# Fitting a nanobody to a Parabacteroides RelE/StbE family toxin

This site on a RelE/StbE family addiction module toxin from Parabacteroides mixes two kinds of chemistry. Its helices and neighbouring strand present leucine, isoleucine and tryptophan among glutamines and charged side chains, so a binder has to cover hydrophobic surface while leaving polar groups with partners or access to water.

Target: MVEIAYRLIWSRPAQKELKAIALYYKKEVSLRVAQSIIEAIQAEARRLIHMPFIGQIEPSLADDPHEYRYLISGHYKIVYHIKKDKIRINNIFDCRQDPDKLKHAIR

Starting nanobody (VHH): QLQLQESGPGLVKPSETLSLTCTVSGGSIDDISYLQSWIRQPPGKGLEWIGHIYFLILIKYNPSLKNRVTISVDTSKNQFSLKLSSVTAADTAVYYCARADYYTGKIDSRGQGTLVTVSS

Numbering runs sequentially along each chain and follows no antibody scheme. All structures and binding outcomes here are computed predictions, not measurements. Each trial changes the baseline, the best design so far.

## 1. I32Q

Binder Ile32, in CDR1, rests against target Trp10, Gln15 and Leu18. Under I32Q, the interface is predicted to weaken, and the starting design remains the baseline. Gln32 touches the same residues, and binder Tyr102 gains a hydrogen bond to target Arg46. The likely cost is placing a polar amide against a largely hydrophobic patch.

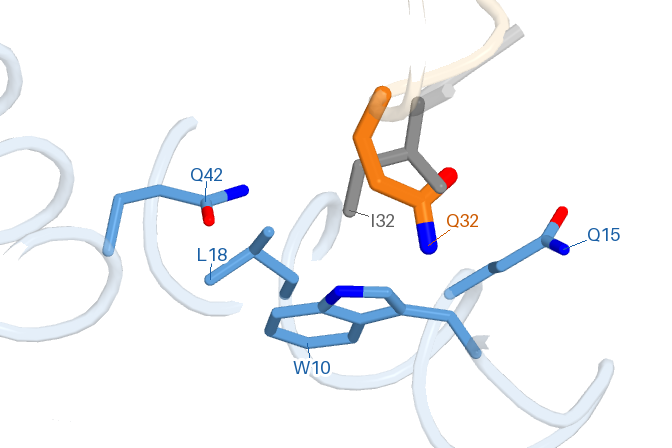
I32Q, with the old side chain gray, the new one orange, and target Trp10, Gln15, Leu18 and Gln42 blue. Throughout, dashed lines are the polar contacts of just the one model drawn; the discussion ignores those that don't recur across predictions.

## 2. I57T

Binder Ile57, in CDR2, contacts target Leu31, Ala34 and Gln35, with a backbone hydrogen bond to Gln35. As a result of I57T, predicted affinity decreases. Thr57 lies against target Lys26 and Leu31 without that bond, and binder Phe55 loses target Ile38. The loop probably sits less snugly.

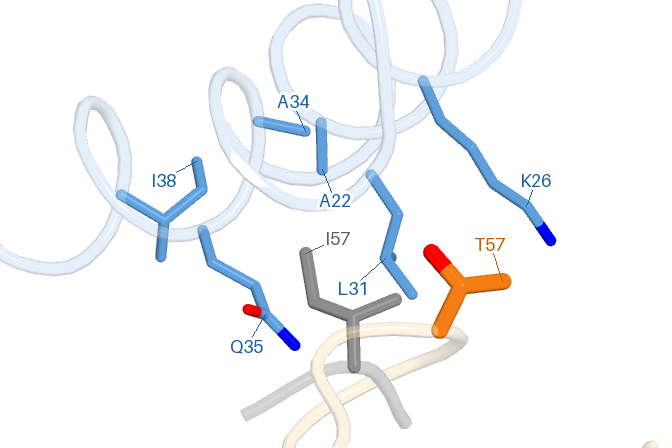
I57T beside target Lys26, Leu31, Ala34 and Gln35.

## 3. Y103L

Binder Tyr103, in CDR3, lies against target Leu8, Arg46 and Ile49, hydrogen-bonds to Trp10 and Gln42, and has a backbone hydrogen bond to Arg46. The computed verdict on Y103L is destabilizing for binding. Leu103 keeps only the packing against Arg46 and Ile49. Binder Tyr102 gains a hydrogen bond to target Arg46, while binder Phe55 loses target Ile38. Hydrophobic contact alone seems unable to replace tyrosine's network.

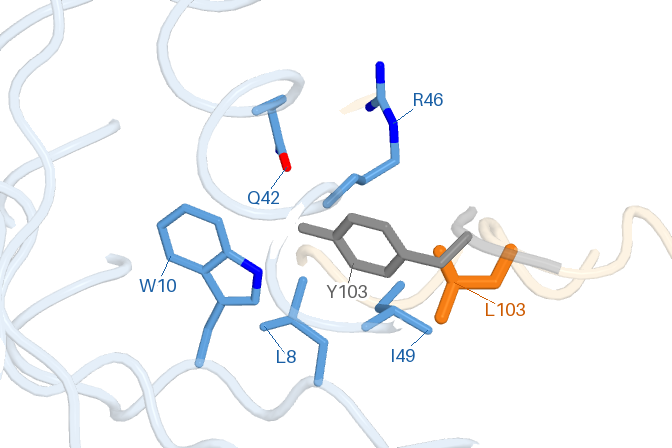
Y103L among target Leu8, Trp10, Gln42, Arg46 and Ile49.

## 4. I32W

This change replaces the isoleucine facing target Trp10, Gln15 and Leu18. Bearing I32W, the binder is predicted to bind far less strongly. Trp32 touches target Gln15, Leu18 and Lys19 but loses Trp10, suggesting that the indole is too large to sit where isoleucine does.

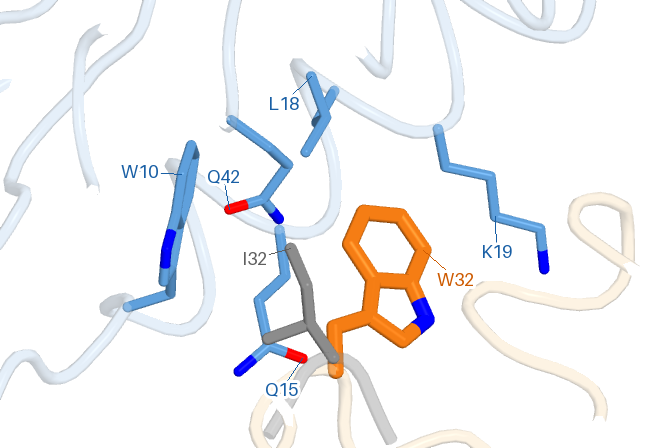
I32W near target Trp10, Gln15, Leu18 and Lys19.

## 5. Y103F

Y103F removes the hydroxyl from binder Tyr103, a hydrogen-bond partner of target Trp10 and Gln42. Under this change, the interface is expected to become far weaker. The variant has no reliable modelled pose, so its contacts cannot be read. Since only the hydroxyl differs, its bonding is probably central.

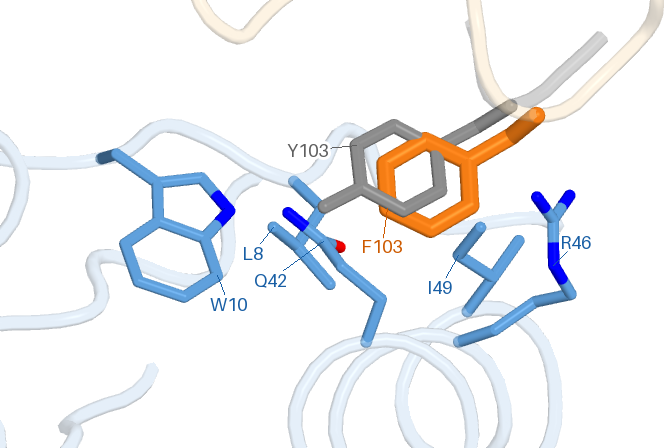
Y103F laid onto the baseline pose, with target Trp10, Gln42 and Arg46.

## 6. Y103E

Here glutamate replaces the tyrosine that spans target Leu8, Arg46 and Ile49. As a result of Y103E, predicted affinity falls sharply. No dependable arrangement of the complex emerges. Glutamate could in principle pair with Arg46, but it presumably lacks the reach and flat surface needed here.

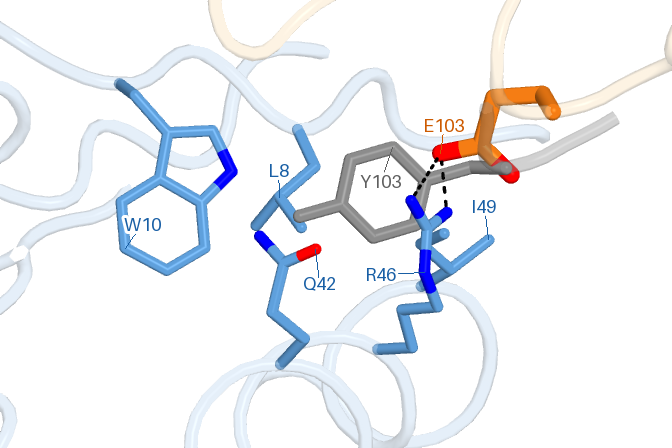
Y103E with target Leu8, Trp10, Gln42, Arg46 and Ile49.

## 7. I32R

Arginine replaces binder Ile32 beside target Trp10, Gln15 and Leu18. The predicted verdict on I32R is strongly destabilizing. The binder's placement is uncertain, but a long, charged side chain is plausibly hard to accommodate in a tight, partly hydrophobic spot.

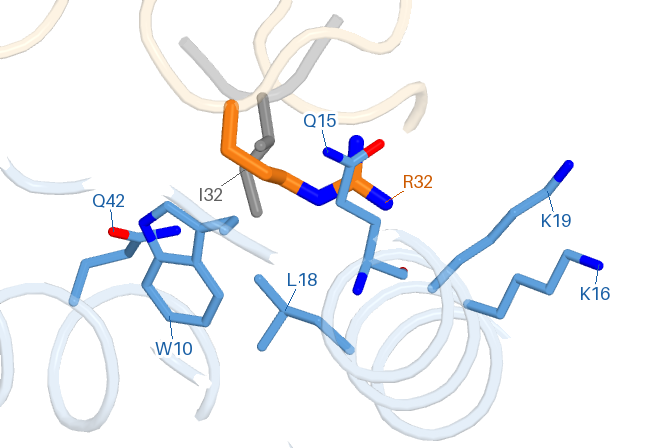
I32R near target Trp10, Gln15, Leu18 and Lys19.

## 8. D30E

Binder Asp30, in CDR1, forms a salt bridge with target Lys19. Bearing D30E, the binder is predicted to bind with about the same strength, so Asp30 stays. Glu30 keeps the bridge, and the flexible lysine probably accommodates the extra methylene.

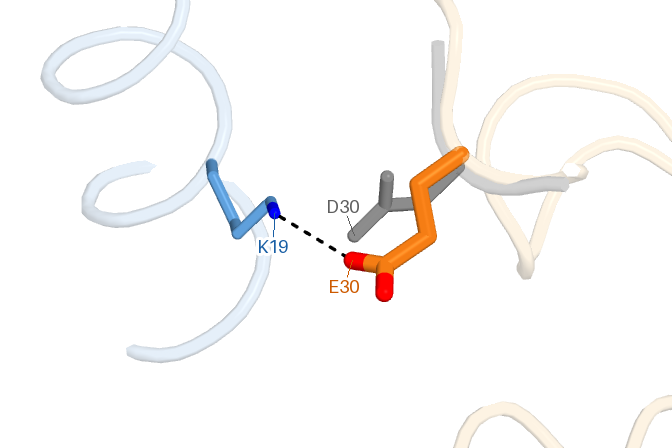
D30E beside target Lys19.

## 9. I32V

I32V shortens the binder side chain against target Trp10, Gln15 and Leu18 by one carbon. Under this change, the modelled interface becomes stronger, and Val32 enters the baseline. Valine touches the same residues, so the contacts alone do not explain the gain. A smaller branched hydrophobe may simply fit more easily.

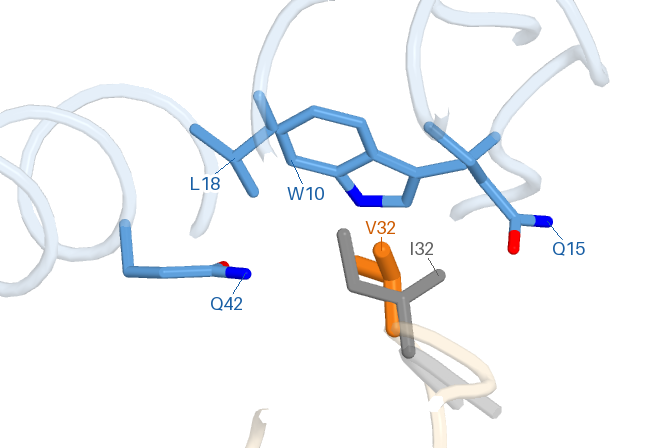
I32V with target Trp10, Gln15, Leu18 and Gln42.

## 10. Y103T

In the new baseline, binder Tyr103 retains its contacts and also leans on target Gln42. As a result of Y103T, computed affinity drops steeply. Thr103 reaches only target Arg46, through packing and a hydrogen bond. Binder Val32, Phe55 and Ile57 lose target Leu18, Ile38 and Leu31 respectively, while binder Ile57 gains target Ala22 and binder Leu58 gains target Ile38. Shortening this side chain appears to unsettle the other loops too.

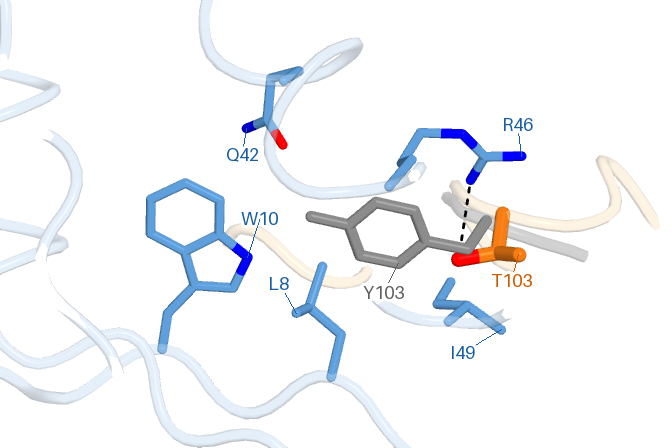
Y103T among target Leu8, Trp10, Gln42, Arg46 and Ile49.

## 11. D31H

Binder Asp31, in CDR1, only grazes target Gln15. The computed verdict on D31H is neutral for binding, and Asp31 is retained. His31 is just as peripheral, which probably explains the tolerance. Binder Leu58 picks up target Ile38 without evident benefit.

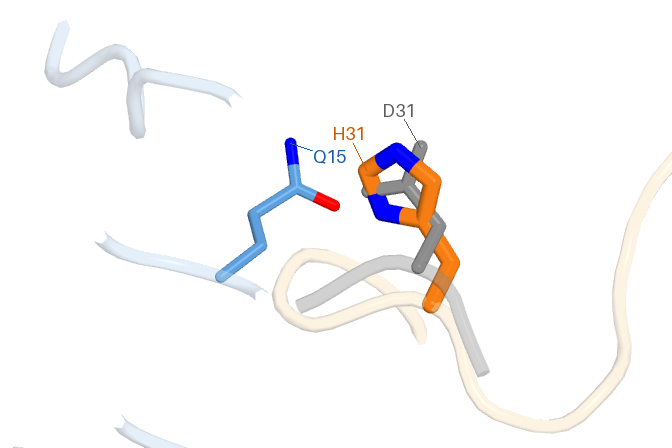
D31H beside target Gln15.

## 12. I57G

I57G removes the binder side chain that meets target Leu31, Ala34 and Gln35. Bearing this change, the binder is expected to bind more strongly, making I32V/I57G the baseline. Gly57 has no persistent target contact, but the pose shifts: binder Phe55 and Leu56 reach target Ala22, and binder Val32 gains a backbone hydrogen bond to target Gln42. Glycine's flexibility may permit a seating that the β-branched isoleucine and threonine both hinder.

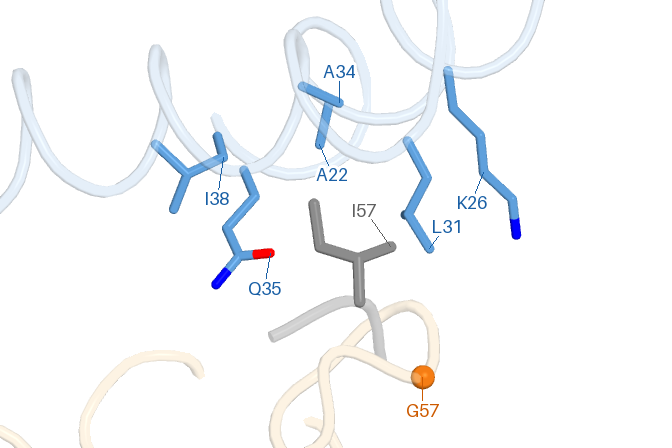
I57G near target Ala22, Leu31, Ala34 and Gln35.

## 13. Y54K

Binder Tyr54, in CDR2, hydrogen-bonds to target Gln42. Under Y54K, the predicted interface becomes weaker. Lys54 forms a salt bridge with target Glu39 but also sits near target Arg46. Binder Tyr102 gains a hydrogen bond to Glu39, and binder Tyr103 loses its backbone bond to Arg46. Repulsion between the positive charges, along with the lost bonds, likely outweighs the new pairings.

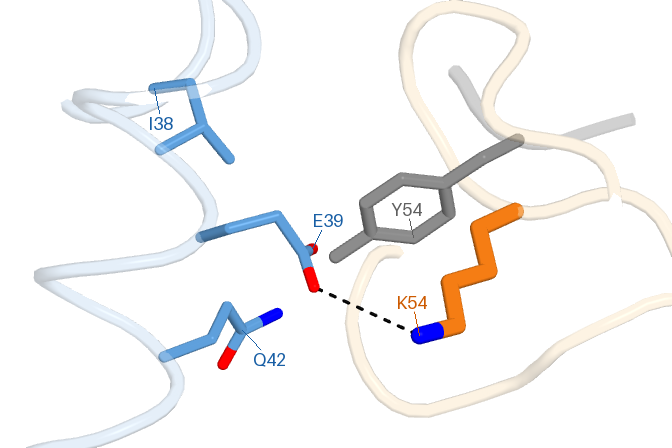
Y54K with target Ile38, Glu39 and Gln42.

## 14. Y103W

Tryptophan replaces binder Tyr103, which still engages target Leu8, Trp10, Gln42, Arg46 and Ile49. As a result of Y103W, modelled affinity decreases. Trp103 lies on target Gln42, Ala43 and Arg46 with none of tyrosine's hydrogen bonds. The larger ring seems to preserve some helix packing without bridging to the strand.

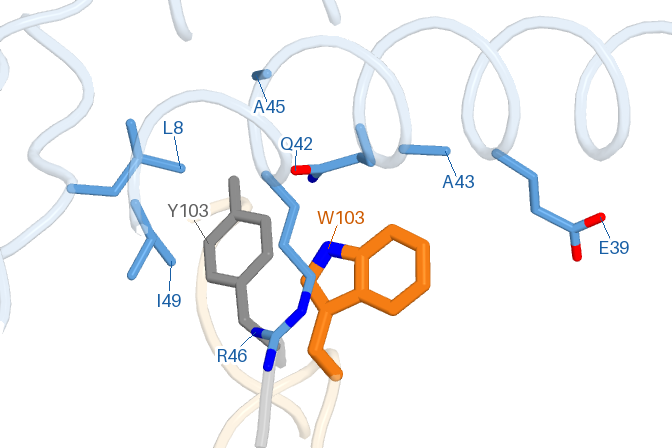
Y103W among target Leu8, Gln42, Ala43, Arg46 and Ile49.

## 15. V32W

Binder Val32 now touches target Trp10, Gln15, Leu18 and Lys19, with backbone hydrogen bonds to Gln15 and Gln42. The predicted verdict on V32W is severely destabilizing. The variant cannot be placed reliably. As in trial 4, excess bulk is the likely cause.

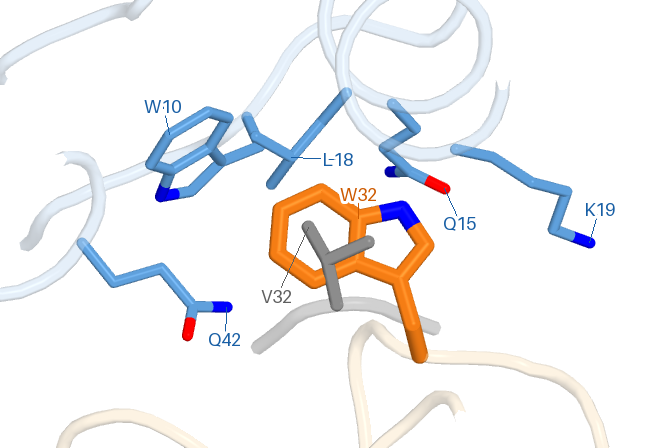
V32W near target Trp10, Gln15, Leu18, Lys19 and Gln42.

## 16. S33D

Binder Ser33, in CDR1, makes only glancing contact with target Trp10. Bearing S33D, the binder is predicted to bind more strongly, and Asp33 joins the baseline. It settles against target Ile9 and Trp10 and hydrogen-bonds to the Trp10 backbone. A carboxylate is a good acceptor for a backbone NH, and this hold on the strand apparently outweighs the loss of binder Val32's backbone bond to target Gln42.

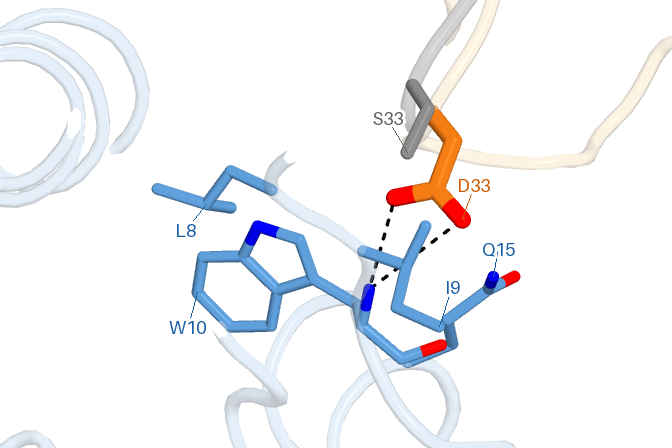
S33D beside target Leu8, Ile9, Trp10 and Gln15.

## 17. V32Y

Binder Val32 sits against target Trp10, Gln15 and Leu18, keeping its backbone bond to Gln15. Under V32Y, the interface is expected to become much weaker, so valine stays. There is no trustworthy pose to inspect, but crowding would agree with both tryptophan trials at this position.

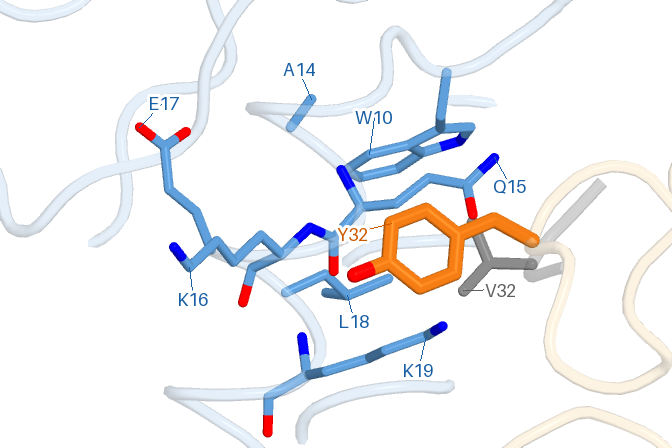
V32Y laid onto the baseline pose, with target Trp10, Gln15, Leu18 and Lys19.

## The resulting design

The best design is I32V/S33D/I57G, with a confidently modelled interface and far better predicted binding than the start.

Final sequence: QLQLQESGPGLVKPSETLSLTCTVSGGSIDDVDYLQSWIRQPPGKGLEWIGHIYFLGLIKYNPSLKNRVTISVDTSKNQFSLKLSSVTAADTAVYYCARADYYTGKIDSRGQGTLVTVSS

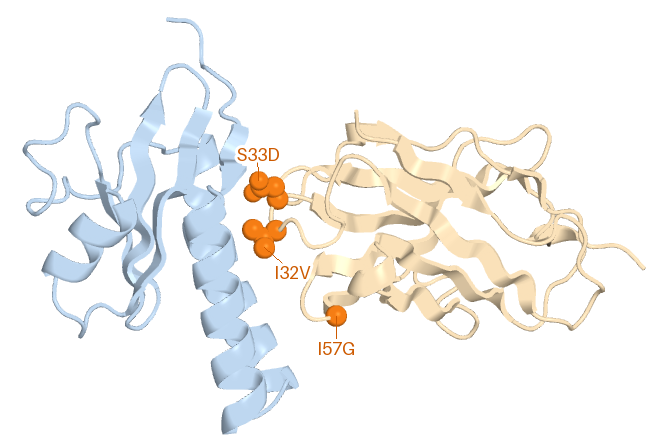
The whole final complex, with the target pale blue, the binder pale orange and the side chains that differ from the start as orange spheres.

## What this target wants from a binder

The predictions favor tyrosine at binder position 103, where it combines packing on target Leu8, Arg46 and Ile49 with hydrogen bonds to Trp10 and Gln42. In CDR1, they favor a small branched hydrophobe at 32, valine over isoleucine, and aspartate at 33 to engage the target's strand. Either acidic residue at 30 pairs with target Lys19, and 31 tolerates histidine in the setting tried.

In CDR2, they favor Tyr54 opposite target Gln42 and glycine at 57. In the final model, binder Leu56 takes over the target Leu31, Ala34 and Gln35 contacts first made by binder Ile57. Binder Phe55 and Leu58 add helix packing, although no trial varies positions 55, 56 or 58.

The predictions argue against large aromatic or long polar side chains at binder position 32, threonine at 57, lysine at 54 near target Arg46, and every replacement tried for Tyr103, even phenylalanine.